# Minibinder variants against an ECF sigma-70 factor

The target is an RNA polymerase sigma-70 factor, ECF subfamily, from Sphingobacteriaceae, possibly a single domain of it.

Target sequence: MKQQAKKQYITNVYNKFWKELYLVAFRRLGDEAQVEDILQDLFLSLLEGQYDLENENAVRALLHTRLKSRIIDFFRKELLKMNFESQETSRTEADSLSSDHRLMTRELESVVMQEINKLPERMKEIFLLSREEMLTNEEIASRLNISGKTVRNQLSTALNRIRLTVRTYSTGEPELASVTIIITLATLLLSDR

Starting binder sequence: MKEKIKELEEALEDAESQLRKNRIQRPGADDDPDEERYLRVQRRILKKLIEAFKEKIEELKNQ

In silico complex, binder last:
Amino acid sequence: MKQQAKKQYITNVYNKFWKELYLVAFRRLGDEAQVEDILQDLFLSLLEGQYDLENENAVRALLHTRLKSRIIDFFRKELLKMNFESQETSRTEADSLSSDHRLMTRELESVVMQEINKLPERMKEIFLLSREEMLTNEEIASRLNISGKTVRNQLSTALNRIRLTVRTYSTGEPELASVTIIITLATLLLSDR
Amino acid sequence: MKEKIKELEEALEDAESQLRKNRIQRPGADDDPDEERYLRVQRRILKKLIEAFKEKIEELKNQ
């Protein structure tokens, strides 16, 4: 009885969830090699775990939770690499720098999440459609029945507020790539309930 | 114990079927770049999973 349910469960994982997990991963990562690495690791981990889950919805939720966690870990590592490389003019700080950067990254994630939550309701809606659902400005304009110019202005204002917040917590001028990564991290963390 | 081997053999058979489908469903390679990319990524992951399933089955058969 339970072992027969396990067989259906494993088979269903590959048949039902391939494309939706791929689309989620590619939307966030935008890089074929990174998508491949993360999905390979995710699916290989299923060989080593016990899967006594009895329903398809629980399996689906588990897979999406694990995928999101791996994407978050990837971007946290990318953010650490950027901060470490930009500050590696001194050799004496290599070990302590990694620990301090992790603490600063987590604090910055929290502060940016708070700034997003403080956005006016319409601006927050537009921002999350752009960053969480990855809609183009025209798609957002169409869905909300507003002009593309309004979408662009709202997004620009939201991004400026967030950039100022990141600058406050940085010891220097933050790189654009670092700001983009921390926004992605904050958005992913906000979608986690 | 022996039921784990049977489960893995069925998963291996399914993965091999999916890989066969992936190769047959290869339309003119440039018809849709997004679909071509998806099929390419799927193929690479399937090959890795098949290899892992075979290795796991061999380990369990050798005790």

All structures and binding effects described here are computed predictions, not experimental measurements.

## 1. E3D, R37H, I45T

According to the prediction, E3D, R37H and I45T together make the binder far worse at holding the target than the starting design, which remains the template. No reliable complex is modelled. Binder E3 has no stable contact, but on helix 2, R37 hydrogen-bonds to target Y22 and I45 lies against target W18, E36, L39 and Q40. A polar threonine may suit that partly hydrophobic patch poorly, although no mutation is isolated.

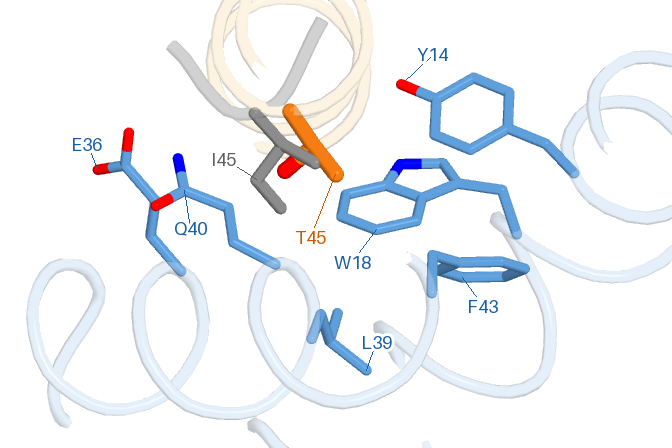
I45T near target W18, E36, L39 and Q40, with the old side chain gray, the new one orange and target residues blue. Throughout, dashed lines are the polar contacts of just the one model drawn; the text follows the consensus of the predictions, so the two can differ.

## 2. D14E, Y38I, R40K

The combination of D14E, Y38I and R40K sharply lowers predicted affinity, and the binder's placement becomes uncertain. In the template, D14 hydrogen-bonds to target N15, Y38 rests on target K19 and Y22, and R40 forms a salt bridge with target E32. The mutations preserve charge but change reach or shape, and any could contribute.

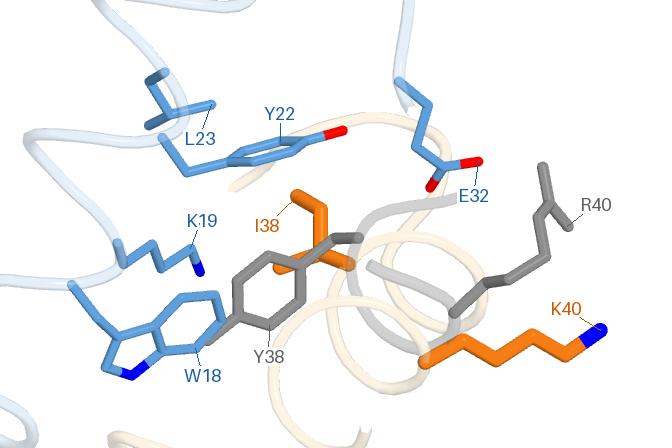
Y38I and R40K near target W18, K19, Y22 and E32.

## 3. L8S, R37M, R40N

Should L8S, R37M and R40N be made, recognition of the target is expected to deteriorate severely. No dependable binding geometry emerges. Binder L8 only grazes target L47, whereas R37 and R40 both meet target E32. Removing their positive charges beside this glutamate is a plausible cost, though the effects cannot be separated.

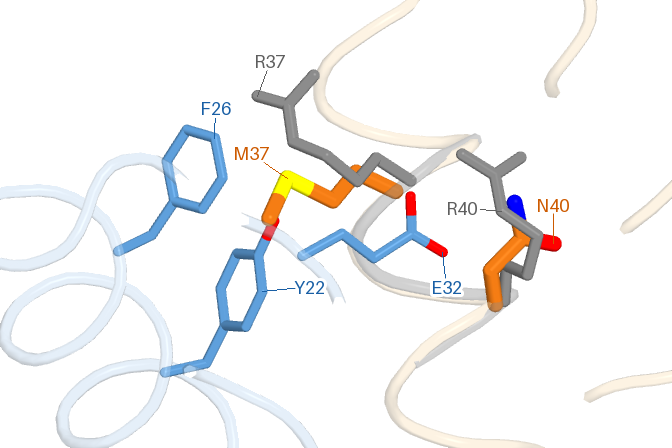
R37M and R40N near target Y22, F26 and E32, with the variant overlaid on the earlier design's pose.

## 4. D14E

The D14E variant is expected to bind far more weakly than the template, and the model cannot place it with confidence. On binder helix 1, D14 sits against target T11 and hydrogen-bonds to N15. Glutamate carries the same charge one methylene farther out, which suggests that this site depends on the shorter reach of aspartate.

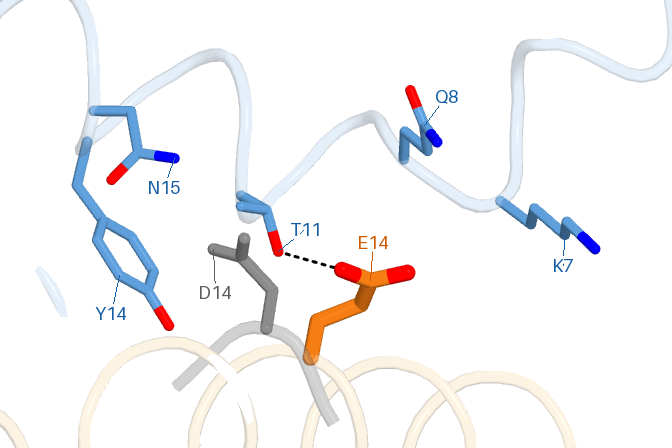
D14E near target T11, Y14 and N15.

## 5. Q18V

According to the prediction, Q18V leaves the binder much less able to hold the target, with no well-defined complex. Binder Q18, one helical turn from D14, also hydrogen-bonds to target N15. Valine has no polar group to do so, and its β-branched shape is less favorable in a helix. Either property could explain the loss.

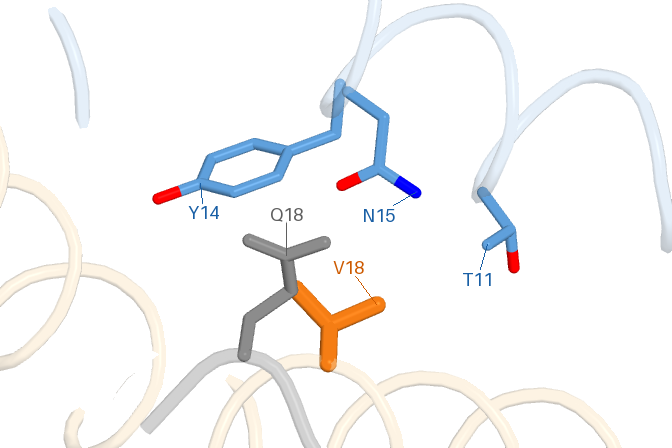
Q18V near target T11, Y14 and N15.

## 6. V41Y

The computed effect of V41Y is a steep drop in affinity, with no trustworthy docked arrangement. Binder V41 occupies the middle of the helix 2 contact face, among target Y22, E32 and E36. A tyrosine ring probably needs more room than this site offers.

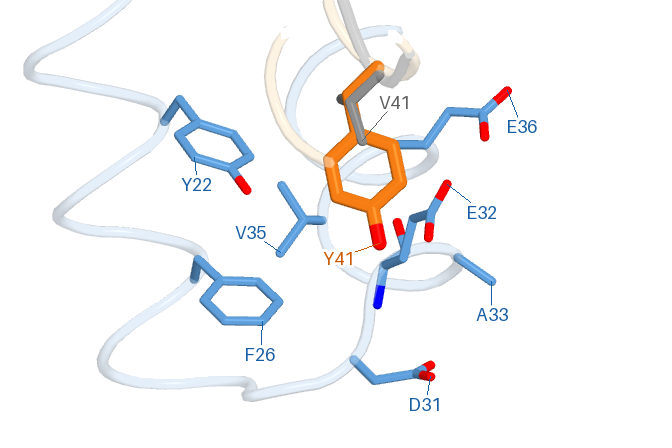
V41Y near target Y22, E32 and E36, with the variant overlaid on the earlier design's pose.

## 7. E35D, I45A, L49F

With E35D, I45A and L49F, predicted recognition deteriorates greatly, and the binding mode is unresolved. In the template, E35 pairs with target K19, I45 covers target W18 and L39, and L49 contacts target Y14, F43 and L44. Alanine may leave a gap and phenylalanine may crowd its neighbors, but their individual effects are unknown.

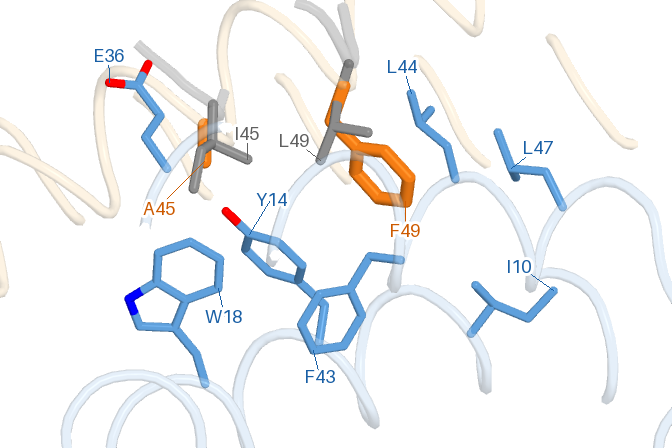
L49F and I45A near target Y14, W18, F43 and L44.

## 8. I45V

The I45V variant is predicted to bind more strongly than the template and replaces it. Valine retains contact with target W18, E36 and Q40 but no longer reaches L39. Elsewhere, binder R44 gains a hydrogen bond to target Q40 involving the backbone, while binder E35 loses its salt bridge with target K19. Removing one carbon may let the helix settle better while keeping the branched, nonpolar surface that alanine lacks and threonine only partly provides.

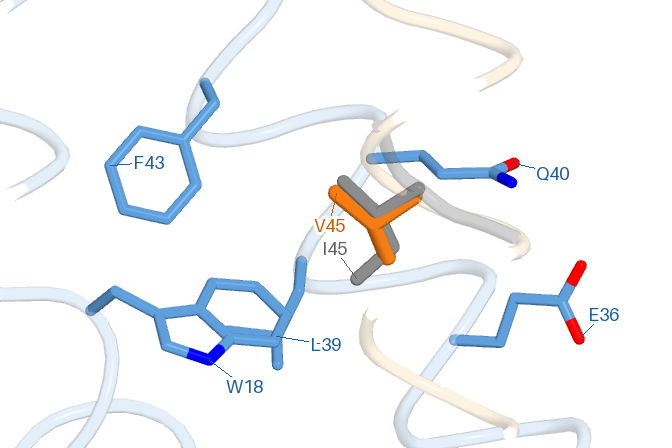
I45V near target W18, E36, L39 and Q40.

## 9. D34P

According to the prediction, D34P makes the binder worse at holding the target, so the I45V template stays. Neither residue makes a lasting target contact at this helix 2 position. Binder D14 gains a hydrogen bond to target T11, and binder Q42 gains packing and a backbone hydrogen bond with target Y14. These gains do not explain the decline, which may instead reflect proline's constraint on the backbone.

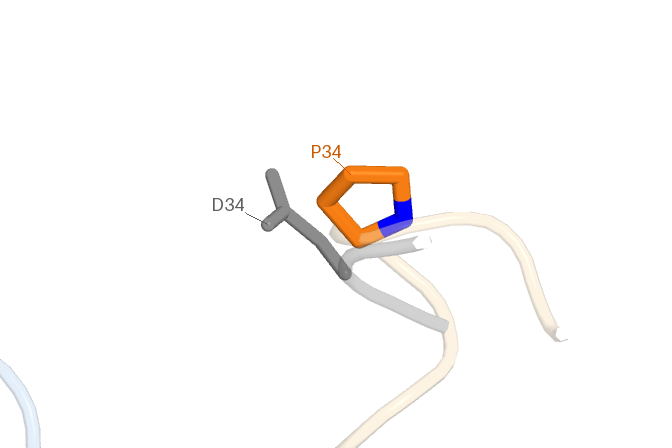
D34P, with no target residue close enough to be drawn.

## 10. R37W

R37W greatly reduces modelled affinity and leaves the binder without a convincing position. In the current template, R37 lies against target F26 and E32. Tryptophan might seem a good partner for F26, but its rigid rings may not fit where a flexible arginine does.

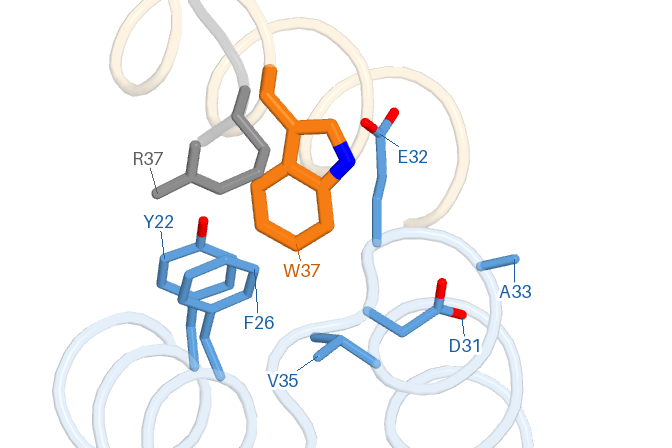
R37W near target Y22, F26 and E32, with the variant overlaid on the earlier design's pose.

## 11. R37V, Q42H, R44K

Should R37V, Q42H and R44K be made, recognition is expected to continue about unaltered, and the template is kept. Binder V37 preserves the contacts with target F26 and E32. H42 still meets target W18 and adds packing and a hydrogen bond with target Y14, which binder V45 now also touches. K44 keeps the salt bridge to target E36 but not to E32, and binder Q18 loses its hydrogen bond to target N15. The gains and losses may cancel.

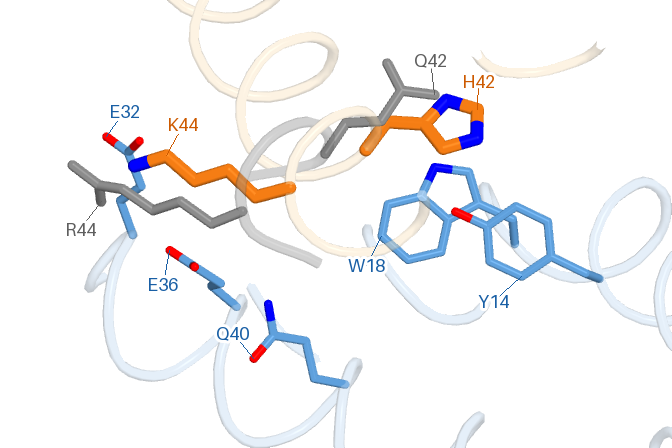
R44K and Q42H near target Y14, W18, E32 and E36.

## 12. R40K

The R40K variant is predicted to show much weaker binding than the template. Lysine maintains the salt bridge with target E32 but loses arginine's packing against it. Binder R44 also loses its bridge to E32, while binder D14 gains a hydrogen bond to target T11. Positive charge alone appears insufficient at position 40, where arginine's broad guanidinium group may help organize the contacts around E32.

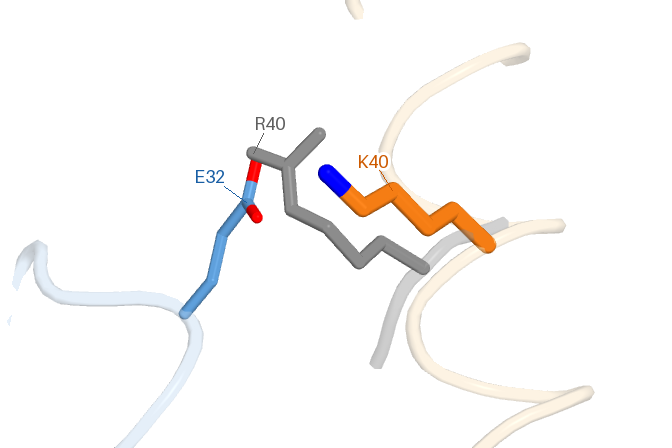
R40K beside target E32.

## 13. E10I, R37V, Q42R

According to the prediction, E10I, R37V and Q42R make the binder better at holding the target, and all three enter the template. On helix 1, I10 rests against target Y9, where glutamate had no steady partner. V37 touches target E32 but no longer F26. R42 keeps glutamine's contact with target W18, adds packing and a backbone hydrogen bond with Y14, and hydrogen-bonds to N15.

Elsewhere, binder E7 gains a salt bridge with target K7, binder D14 a hydrogen bond to target T11, and binder V45 contact with target L39. The links from binder R44 to target Q40 and from binder L49 to target L44 disappear. Broader coverage of the target's aromatic residues may account for the improvement, but no single mutation can be credited.

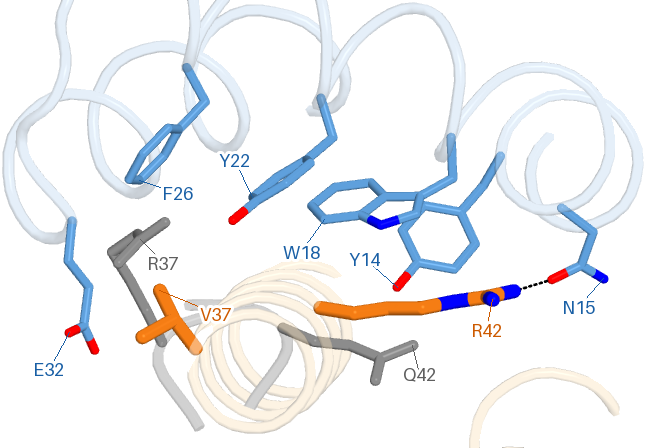
Q42R and R37V near target Y14, N15, W18 and E32.

## 14. K4I, V41Q, L49E

Together, K4I, V41Q and L49E cause a large fall in predicted affinity, and no credible complex forms in the model. Binder K4 merely brushes target L47 and G49. However, V41 lies against target W18 and Y22, and L49 against target Y14 and F43. Placing polar or charged groups on these aromatic surfaces is a likely, though unisolated, cause.

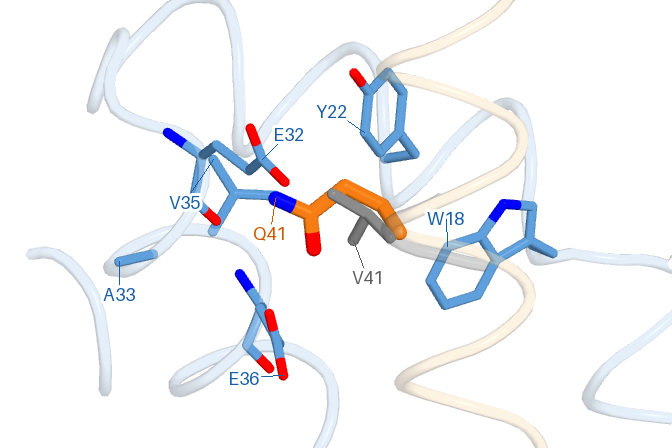
V41Q near target W18, Y22, E32 and E36, with the variant overlaid on the earlier design's pose.

## 15. K4N, E7I, Y38E

With K4N, E7I and Y38E, recognition is predicted to deteriorate, and the template stands. Binder N4 loses lysine's marginal contacts. I7 still touches target K7 but gives up the salt bridge and the contact with target Y9. E38 retains tyrosine's hydrogen bond to target W18 and its contacts with K19 and Y22, but not its packing against W18. Binder K56 also loses its salt bridge with target E48. These losses may add up.

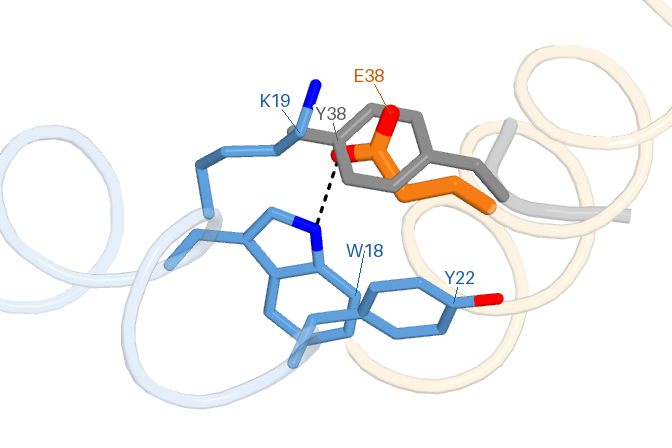
Y38E near target W18, K19 and Y22.

## Final design and target preferences

The best design is variant 13, which carries E10I, R37V, Q42R and I45V. Its interface is modelled with confidence, and its predicted binding is far better than that of the starting design.

Final binder sequence: MKEKIKELEIALEDAESQLRKNRIQRPGADDDPDEEVYLRVRRRVLKKLIEAFKEKIEELKNQ

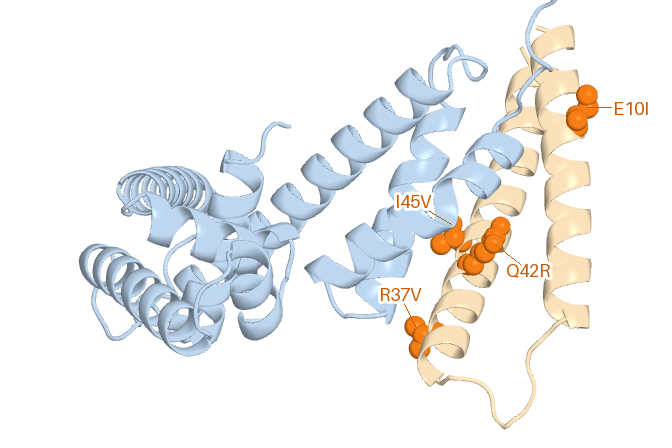
The whole final complex, with the target pale blue, the binder pale orange and side chains that differ from the start as orange spheres.

The predictions favor compact nonpolar residues along binder helix 2: V41 against target W18 and Y22, V45 against W18 and L39, and L49 against Y14 and F43. Binder Y38 and F53 flank this core with aromatic rings. At the acidic edge, the predictions favor arginine at binder position 40 for target E32, with R44 reaching E32 and E36. On helix 1, they favor the short D14 and polar Q18 facing target T11 and N15, and probably E7 opposite target K7. Binder I10, V37 and R42 are supported as a group.

The predictions disfavor large rings at binder positions 37 and 41, proline at 34, valine at 18, and even the charge-preserving mutations D14E and R40K. On evidence from combined mutations only, they also argue against polar side chains at 41, 45 and 49, and against replacing Y38.